Q: The target is a phage tail protein from Paraburkholderia.

Target sequence: MALKKEILIAAVGAPATIHRVDSVTINKLGNTTVANISSFYSTSALSQGLQPLAQISMPLEGLPAKGQDAWEFAEAALAAAAPDGETVEAVIGQQGVDRYIFASAEILDL

Starting minibinder sequence: SEREAFRRVFRIAADYLRAQGASRDEVRETLSELKPYLIPDDGEDDADARALFYQVMDEVLAAQ

Predicted starting complex, target first:
């Protein structure tokens, strides 16, 4: 499963289009979930095992609900729309990654 | 096509880097570093992809 969204990776000046959640870490004590994402140029780059253009650690709000798949929780939280009035530029720069960088991404069953 | 995909990525990257103040030589150097993210680079079976990569890069930079 992967997220599809074109995001410019400023460090290399190139777009990443396919983003794979590599791990989901759930901290019940801290009431937090962290997704680790590898961002690839294309589906072909991902399937061939090429180098990801970026690797992102994204803290998410809360925990999966009882019975909810952790991968589904993470992907839905990542793809969620940004809060009203926020505009999120699809660029990952050197100053960190916007929480809503993946907003409205298409979720693919890869 | 792979050619059109390279053309697109190089135009996006070049436009972004030039807007940040990079010279043409700096853009070429940065685009060359993209190779391991875009194509396999581990043998003679990849020679056609490598040749196309640099050919399209040169085409895009010449058009700027």
């Amino acid at each position: 499963m992967a997220l599809k969204k074109e995001i410019l990776i400023a460090a290399v000046g190139a777009p990443a289009t396919i983003h794979r959640v590599d791990s989901v870490t759930i901290n019940k004590l801290g009431n937090t979930t962290v997704a680790n994402i590898s961002s690839f140029y294309s589906t072909s780059a991902l399937s061939q095992g090429l180098q990801p253009l970026a690797q992102i650690s994204m803290p998410l709000e809360g925990l999966p609900a009882k019975g909810q798949d952790a991968w589904e929780f993470a992907e839905a939280a990542l793809a969620a729309a940004a809060p009203d009035g926020e505009t999120v530029e699809a660029v990952i720069g050197q100053q960190g990654v916007d929480r809503y960088i993946f907003a409205s991404a298409e979720i693919l069953d890869l | 096509s792979e050619r059109e995909a390279f053309r697109r990525v190089f135009r996006i990257a070049a436009d972004y880097l030039r807007a940040q103040g990079a010279s043409r030589d700096e853009v070429r150097e940065t685009l060359s570093e993209l190779k391991p993210y875009l194509i396999p680079d581990d043998g003679e079976d990849d020679a056609d992809a490598r040749a196309l990569f640099y050919q399209v890069m040169d085409e895009v930079l010449a058009a700027q």

A: Every structure and outcome here is a computed prediction, not a measurement.

Q: The first step swaps in A5V, Y16H and L34V. In the binder's first helix, Ala5 makes a backbone hydrogen bond to target Tyr41, and Tyr16 lies against target Leu8, Ala10 and Gly13. Leu34, in its second helix, meets target Val12 and Ala14. Is this variant predicted to bind more strongly?

A: No, it is predicted to bind more weakly, and its placement on the target is uncertain. Smaller side chains at 16 and 34 may cover less nonpolar surface, but no single swap can be blamed.

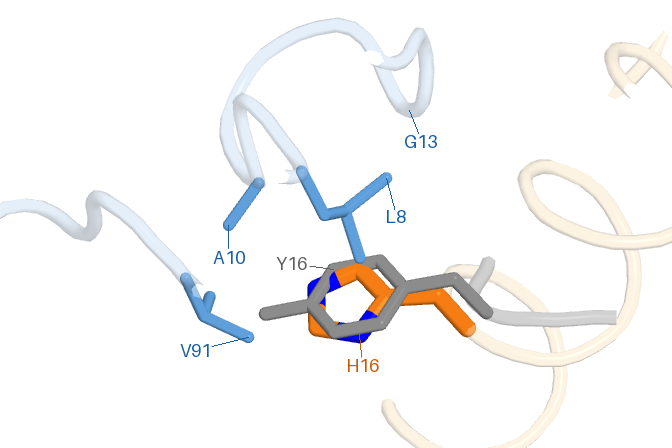
Y16H beside target Leu8, Ala10, Gly13 and Val91, with the old side chain gray, the new one orange and target residues blue. Throughout, dashed lines are the polar contacts of just the one model drawn; a bond that most other predictions lack is treated as absent in the text.

Q: Back on the starting design, take R8M, L34I and L38V. Binder Arg8 forms a salt bridge with target Glu6, Leu34 meets target Val12 and Ala14, and Leu38 rests on target Tyr41. Is that a predicted gain, loss or neutral change?

A: A loss, with no reliable binding arrangement. Methionine cannot form the salt bridge, and isoleucine and valine branch nearer the backbone than leucine, so they may fit differently. Any of these could contribute.

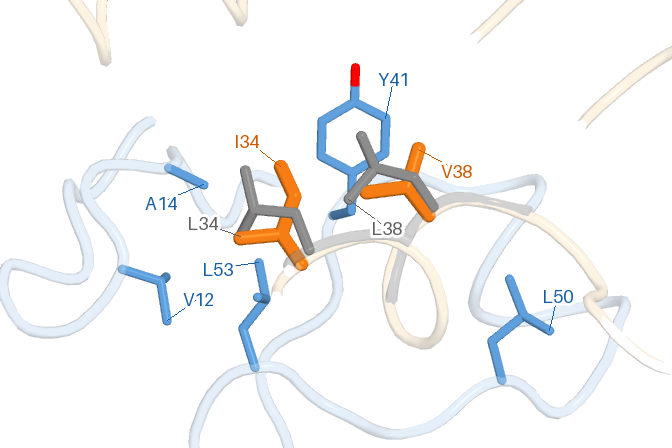
L34I and L38V with target Val12, Ala14, Tyr41, Leu50 and Leu53.

Q: Next are I12V, P36L and Y37Q. Binder Ile12 sits against target Pro15. In the second helix, Pro36 grazes target Leu50 and Gln51, while Tyr37 covers target Gln51, Pro52 and Leu53. Do these swaps weaken the modelled interaction?

A: Yes, they weaken it, and the binder has no dependable placement. Losing the broad aromatic ring at 37 is a plausible cause, though the other swaps are not ruled out.

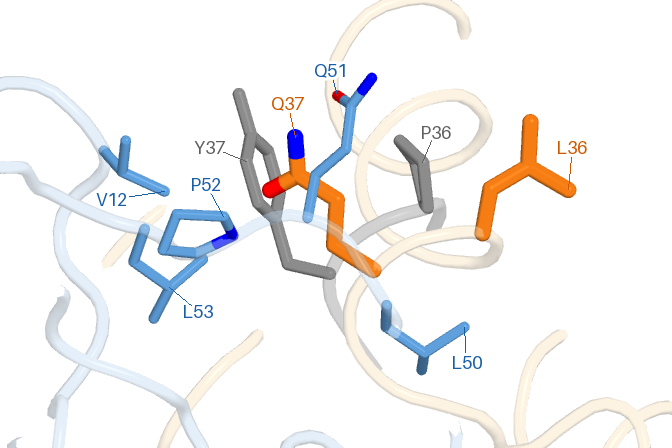
Y37Q and P36L with target Val12, Leu50, Gln51, Pro52 and Leu53.

Q: A47R changes the binder's third helix, where Ala47 has no lasting contact with the target. Does predicted affinity rise or fall?

A: Neither. Arginine makes no lasting contact either, so its charge probably has nothing on the target to pair with. Ala47 stays.

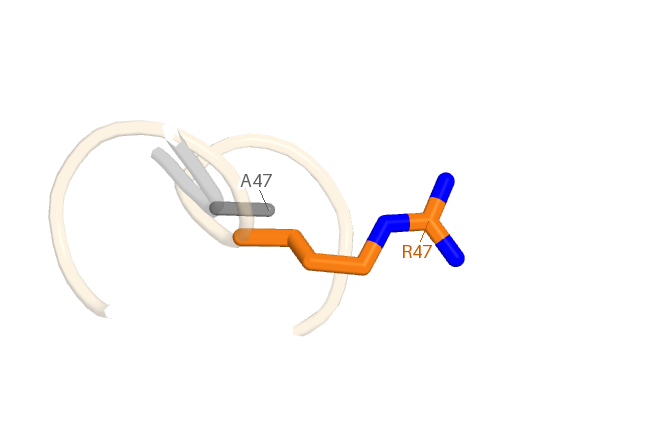
A47R, with no target residue close enough to draw.

Q: Binder Pro40, in the loop after the second helix, leans on target Gln48 and Leu50. Is P40E predicted to bind more strongly?

A: No, it appears comparable. Glutamate only brushes those two residues, which suggests that the proline's packing contributes little. The swap is not kept.

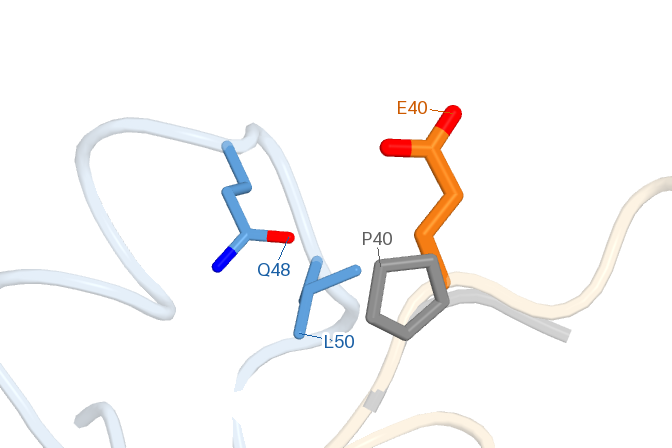
P40E beside target Gln48 and Leu50.

Q: In the same binder loop, Ile39 just reaches target Leu50. Would you label I39V a predicted gain, loss or neutral change?

A: Neutral. Valine is one carbon smaller and keeps the same glancing contact, so there is probably little to lose here. The starting design is still the best so far.

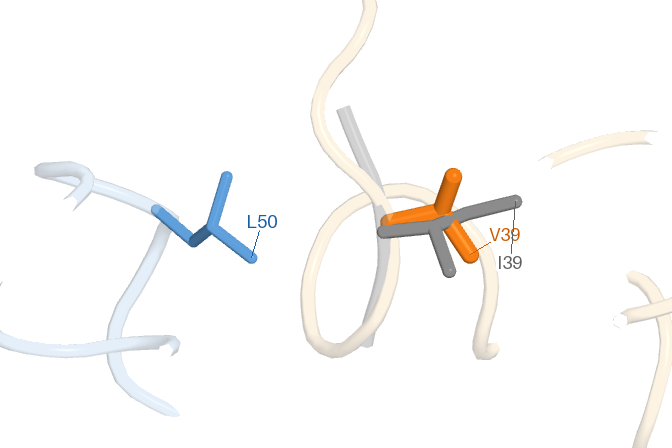
I39V beside target Leu50.

Q: This step combines F6H, V9T and S32A. Binder Phe6 lightly touches target Tyr41, Val9 nestles against target Pro15 and Tyr41, and Ser32 makes no consistent contact. Does the modelled interaction weaken?

A: No, it is essentially unaffected, and none of the swaps is kept. Thr9 hydrogen-bonds to Tyr41 and lies against it, Pro15 and target Ala14. His6 only skims Tyr41, and Ala32 has no regular partner. A flat result can hide opposing effects.

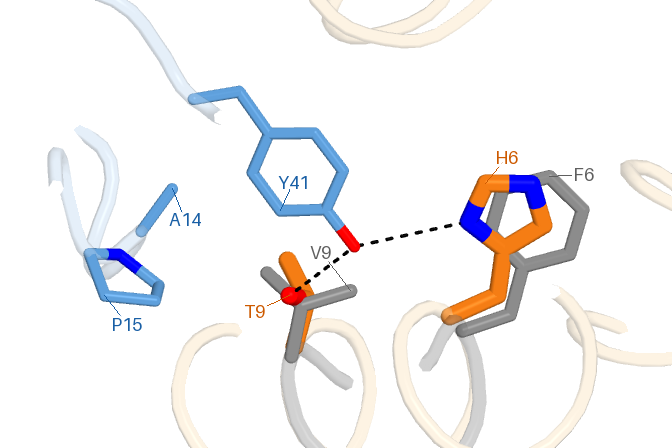
V9T and F6H with target Ala14, Pro15 and Tyr41.

Q: Now take V9T alone, replacing the binder valine that meets target Pro15 and Tyr41. Does it lose or gain predicted affinity?

A: It gains, and becomes the best design so far. Thr9 keeps both contacts and adds a hydrogen bond to Tyr41, although binder Ile12 loses its packing on Pro15. Threonine has nearly valine's shape with a hydroxyl replacing one methyl, so it probably fills the same space while giving the tyrosine a polar partner. The accompanying swaps in the previous step may have masked this benefit.

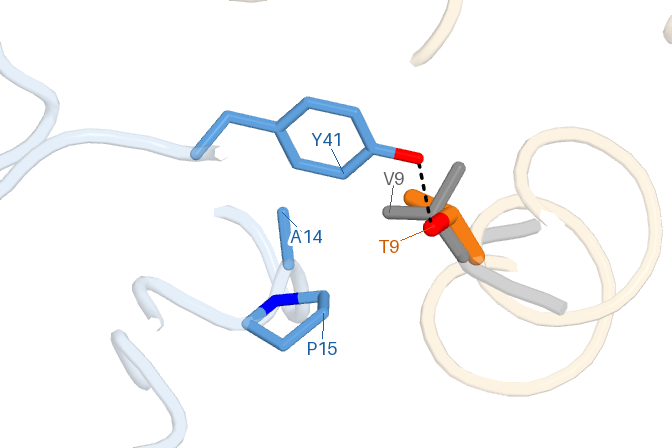
V9T with target Ala14, Pro15 and Tyr41.

Q: With Thr9 in place, L38E replaces the binder leucine resting on target Tyr41. Is it predicted to bind more strongly?

A: No, far more weakly, and no trustworthy complex emerges. This lone swap shows that position 38 is sensitive. Burying a charged carboxylate against the tyrosine probably costs favorable contact with water as well as the leucine's hydrophobic packing.

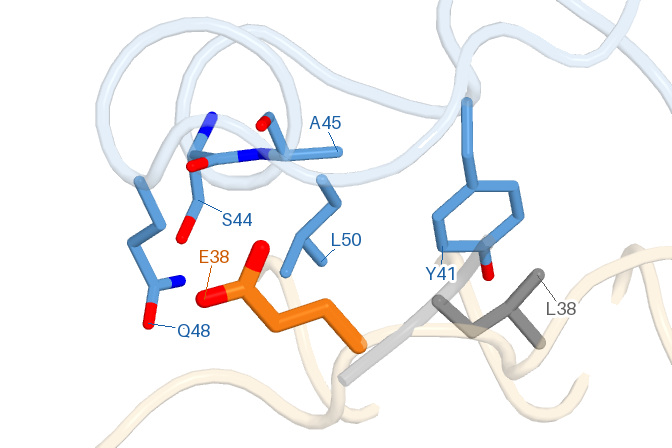
L38E laid onto the earlier design's pose, with target Tyr41, Ser44, Ala45, Gln48 and Leu50.

Q: R8M by itself replaces the binder arginine paired with target Glu6. Is the prediction gain, loss or neutral?

A: Loss, so Arg8 stays. Methionine finds no stable contact with the target. It is long but uncharged, which suggests that the salt bridge is what makes arginine useful here.

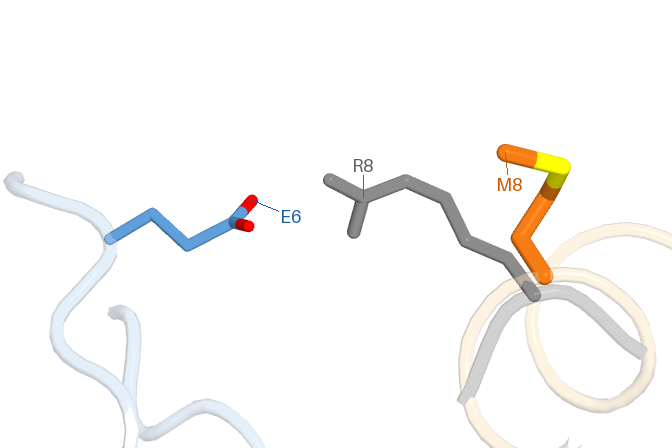
R8M beside target Glu6.

Q: Consider Y16F, L17F and L38Q. Binder Tyr16 covers target Leu8, Ala10 and Gly13, Leu17 grazes target Val12, and Leu38 rests on target Tyr41. Do they weaken the modelled interaction?

A: Yes, greatly, leaving the binder's position uncertain. Polar glutamine at 38 may repeat glutamate's problem, but the missing hydroxyl at 16 or the new ring at 17 could also matter.

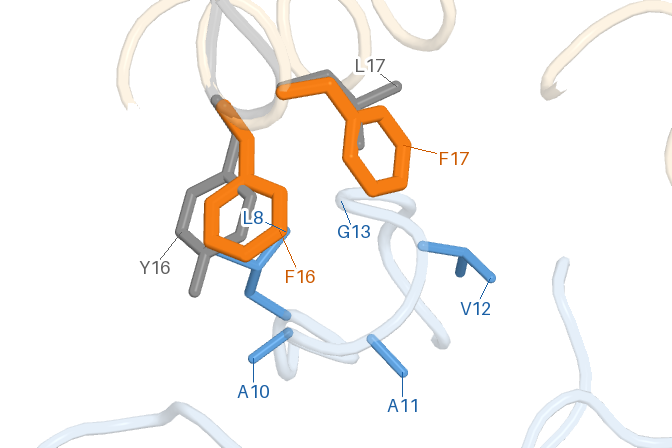
Y16F and L17F laid onto the earlier design's pose, with target Leu8, Ala10, Ala11, Val12 and Gly13.

Q: L38M again changes the binder residue lying against target Tyr41. Does it lose or gain predicted affinity relative to the best design so far?

A: It gains by a large margin and is carried forward. Methionine packs against the same tyrosine and stays nonpolar. Its flexible, sulfur-containing chain may settle better against the ring in this design, but the contacts do not explain so large a gain.

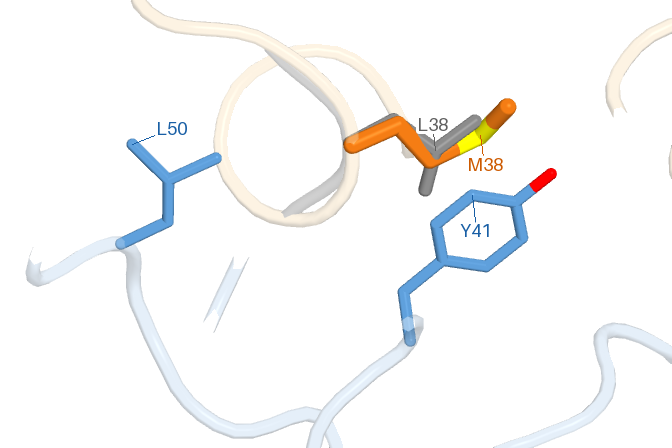
L38M with target Tyr41 and Leu50.

Q: On that design come L17W, T30R and P40A. Binder Leu17 grazes target Val12, Thr30 in the second helix has no regular contact at this stage, and Pro40 leans on target Gln48 and Leu50. Is stronger binding predicted?

A: Yes, and all three swaps enter the best design so far. Trp17 spreads over target Ala11 and Val12 and hydrogen-bonds to the Val12 backbone. Arg30 has no steady partner, and Ala40 only brushes Gln48 and Leu50. Binder Thr9 and Ala13 lose their packing on target Pro15 and Gly13, respectively. Tryptophan's broad ring and NH donor plausibly suit this nonpolar loop and its backbone, but its effect is not isolated.

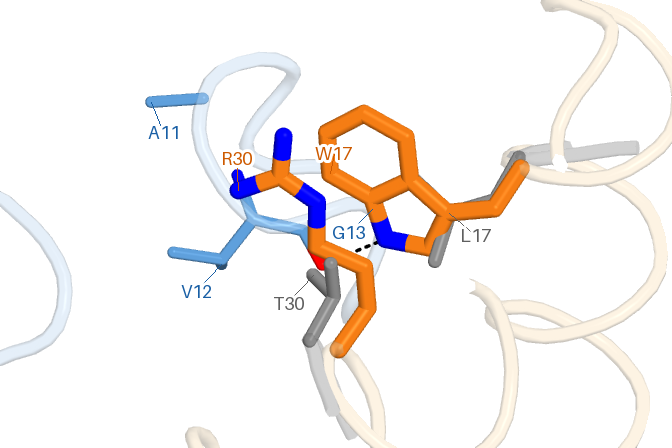
L17W and T30R with target Ala11, Val12 and Gly13.

Q: Binder Ser23, in the loop between the first two helices, makes no lasting target contact. Is S23T a predicted gain, loss or neutral change?

A: Neutral, and it is not kept. Threonine also stays clear of the target, so its extra methyl presumably has nothing to bind.

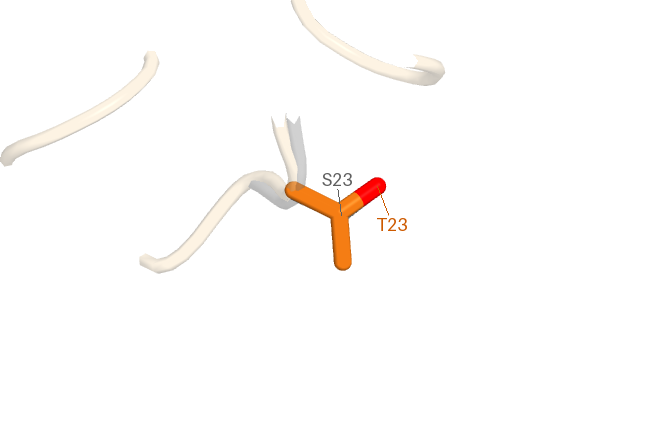
S23T, with no target residue close enough to draw.

Q: Binder Pro36 skims target Leu50 and Gln51. Does P36Q weaken the modelled interaction?

A: No, it is essentially unaffected. Glutamine touches the same residues just as lightly, and binder Tyr37 picks up contact with target Val12 without evident benefit. Position 36 seems peripheral, and proline stays.

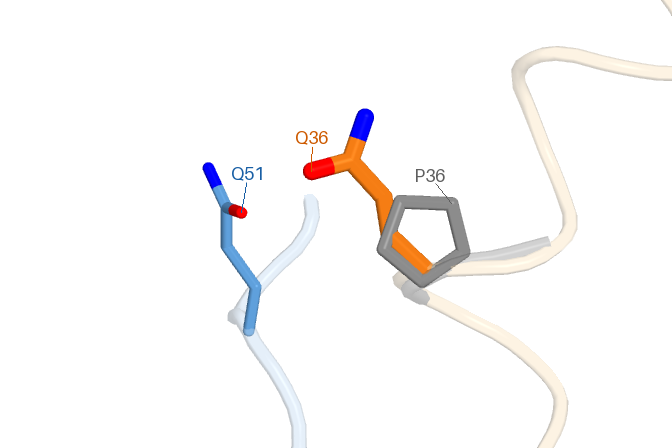
P36Q beside target Gln51.

Q: Next come A5S, R8Y and L34H. Binder Ala5 hydrogen-bonds through its backbone to target Tyr41, Arg8 pairs with target Glu6, and Leu34 meets target Val12 and Ala14. Does predicted affinity rise or fall?

A: It falls sharply, despite new contacts. Ser5 adds a further hydrogen bond to Tyr41, and Tyr8 lies against Glu6 and hydrogen-bonds to it. His34 keeps leucine's contacts and bonds to the Val12 backbone. Binder Thr9, Trp17 and Tyr37 also gain packing on target Pro15, Gly13 and Val12, respectively. The lost salt bridge and a polar ring on a nonpolar patch may outweigh all this, though their shares cannot be separated.

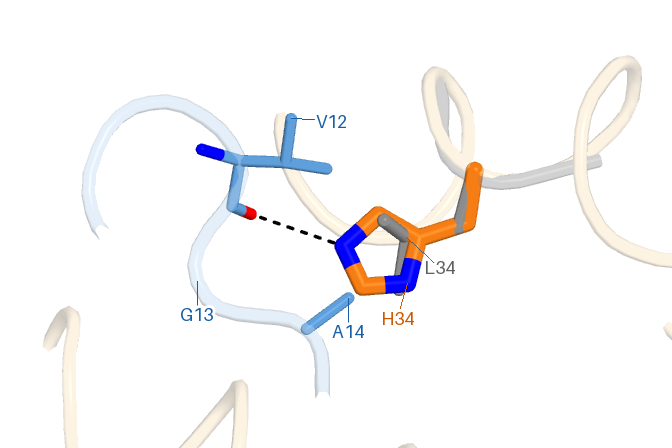
L34H with target Val12, Gly13 and Ala14.

Q: This step makes F6Y, A13K and P36E. Binder Phe6 now packs against target Tyr41, Ala13 lightly touches target Gly13, and Pro36 skims target Leu50 and Gln51. Is the variant predicted to bind more strongly?

A: No, far more weakly, with no convincing placement. Ala13 lies close to the target's strand, making a backbone hydrogen bond to Gly13 in the starting design, so a long, charged lysine may not fit. The other two swaps could also contribute.

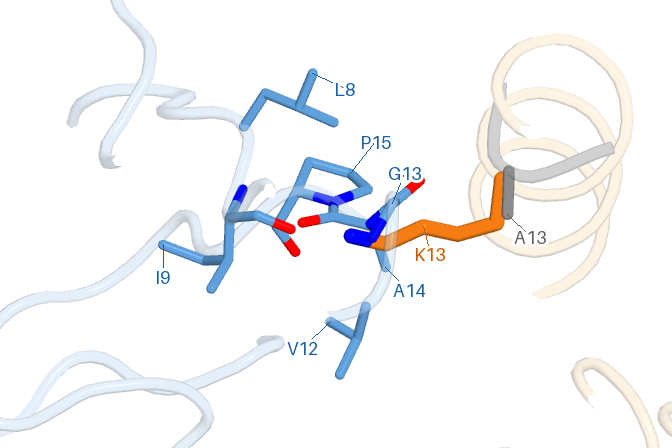
A13K laid onto the earlier design's pose, with target Leu8, Ile9, Val12, Gly13, Ala14 and Pro15.

Q: M38L returns leucine to the binder position where methionine meets target Tyr41. Is the prediction gain, loss or neutral?

A: Neutral, and Met38 stays. Leucine packs against the same tyrosine. Methionine's earlier large advantage does not reappear, perhaps because the swaps adopted since make the choice less important. A swap's value can depend on the rest of the design.

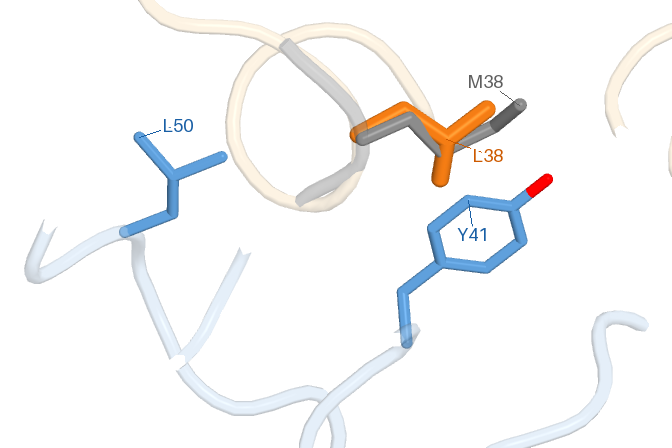
M38L with target Tyr41 and Leu50.

Q: Which design is best overall?

A: The one carrying V9T, L17W, T30R, L38M and P40A. It is predicted to bind far better than the starting design, with a confidently modelled interface.

Final sequence: SEREAFRRTFRIAADYWRAQGASRDEVRERLSELKPYMIADDGEDDADARALFYQVMDEVLAAQ

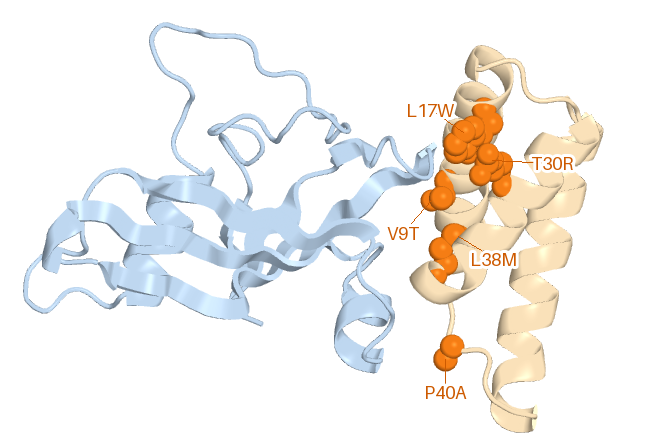
The whole final complex, with the target pale blue, the binder pale orange and side chains that differ from the start as orange spheres.

Q: What does this target want from a binder?

A: The predictions favor surrounding target Tyr41 with the binder's Ala5 backbone, an aromatic Phe6, a small hydrogen-bonding Thr9 and a nonpolar methionine or leucine at 38. They also favor a positive charge at binder position 8, opposite target Glu6.

Along the target's stretch from Leu8 to Pro15, the favored design uses hydrophobic Ile12 and Leu34, together with Tyr16 and Trp17, whose rings cover nonpolar surface while hydrogen-bonding to the target backbone at Ala10 and Val12. Binder Tyr37 covers target Gln51, Pro52 and Leu53. The evidence for these five positions comes from contacts and combined swaps, so it is less direct.

The predictions most clearly disfavor a negative charge at binder position 38 and removal of the Arg8 salt bridge. More tentatively, they argue against shrinking the packing residues, placing polar side chains at 34 or 38, or crowding position 13. The single swaps at binder positions 23, 36, 39, 40 and 47 make little predicted difference.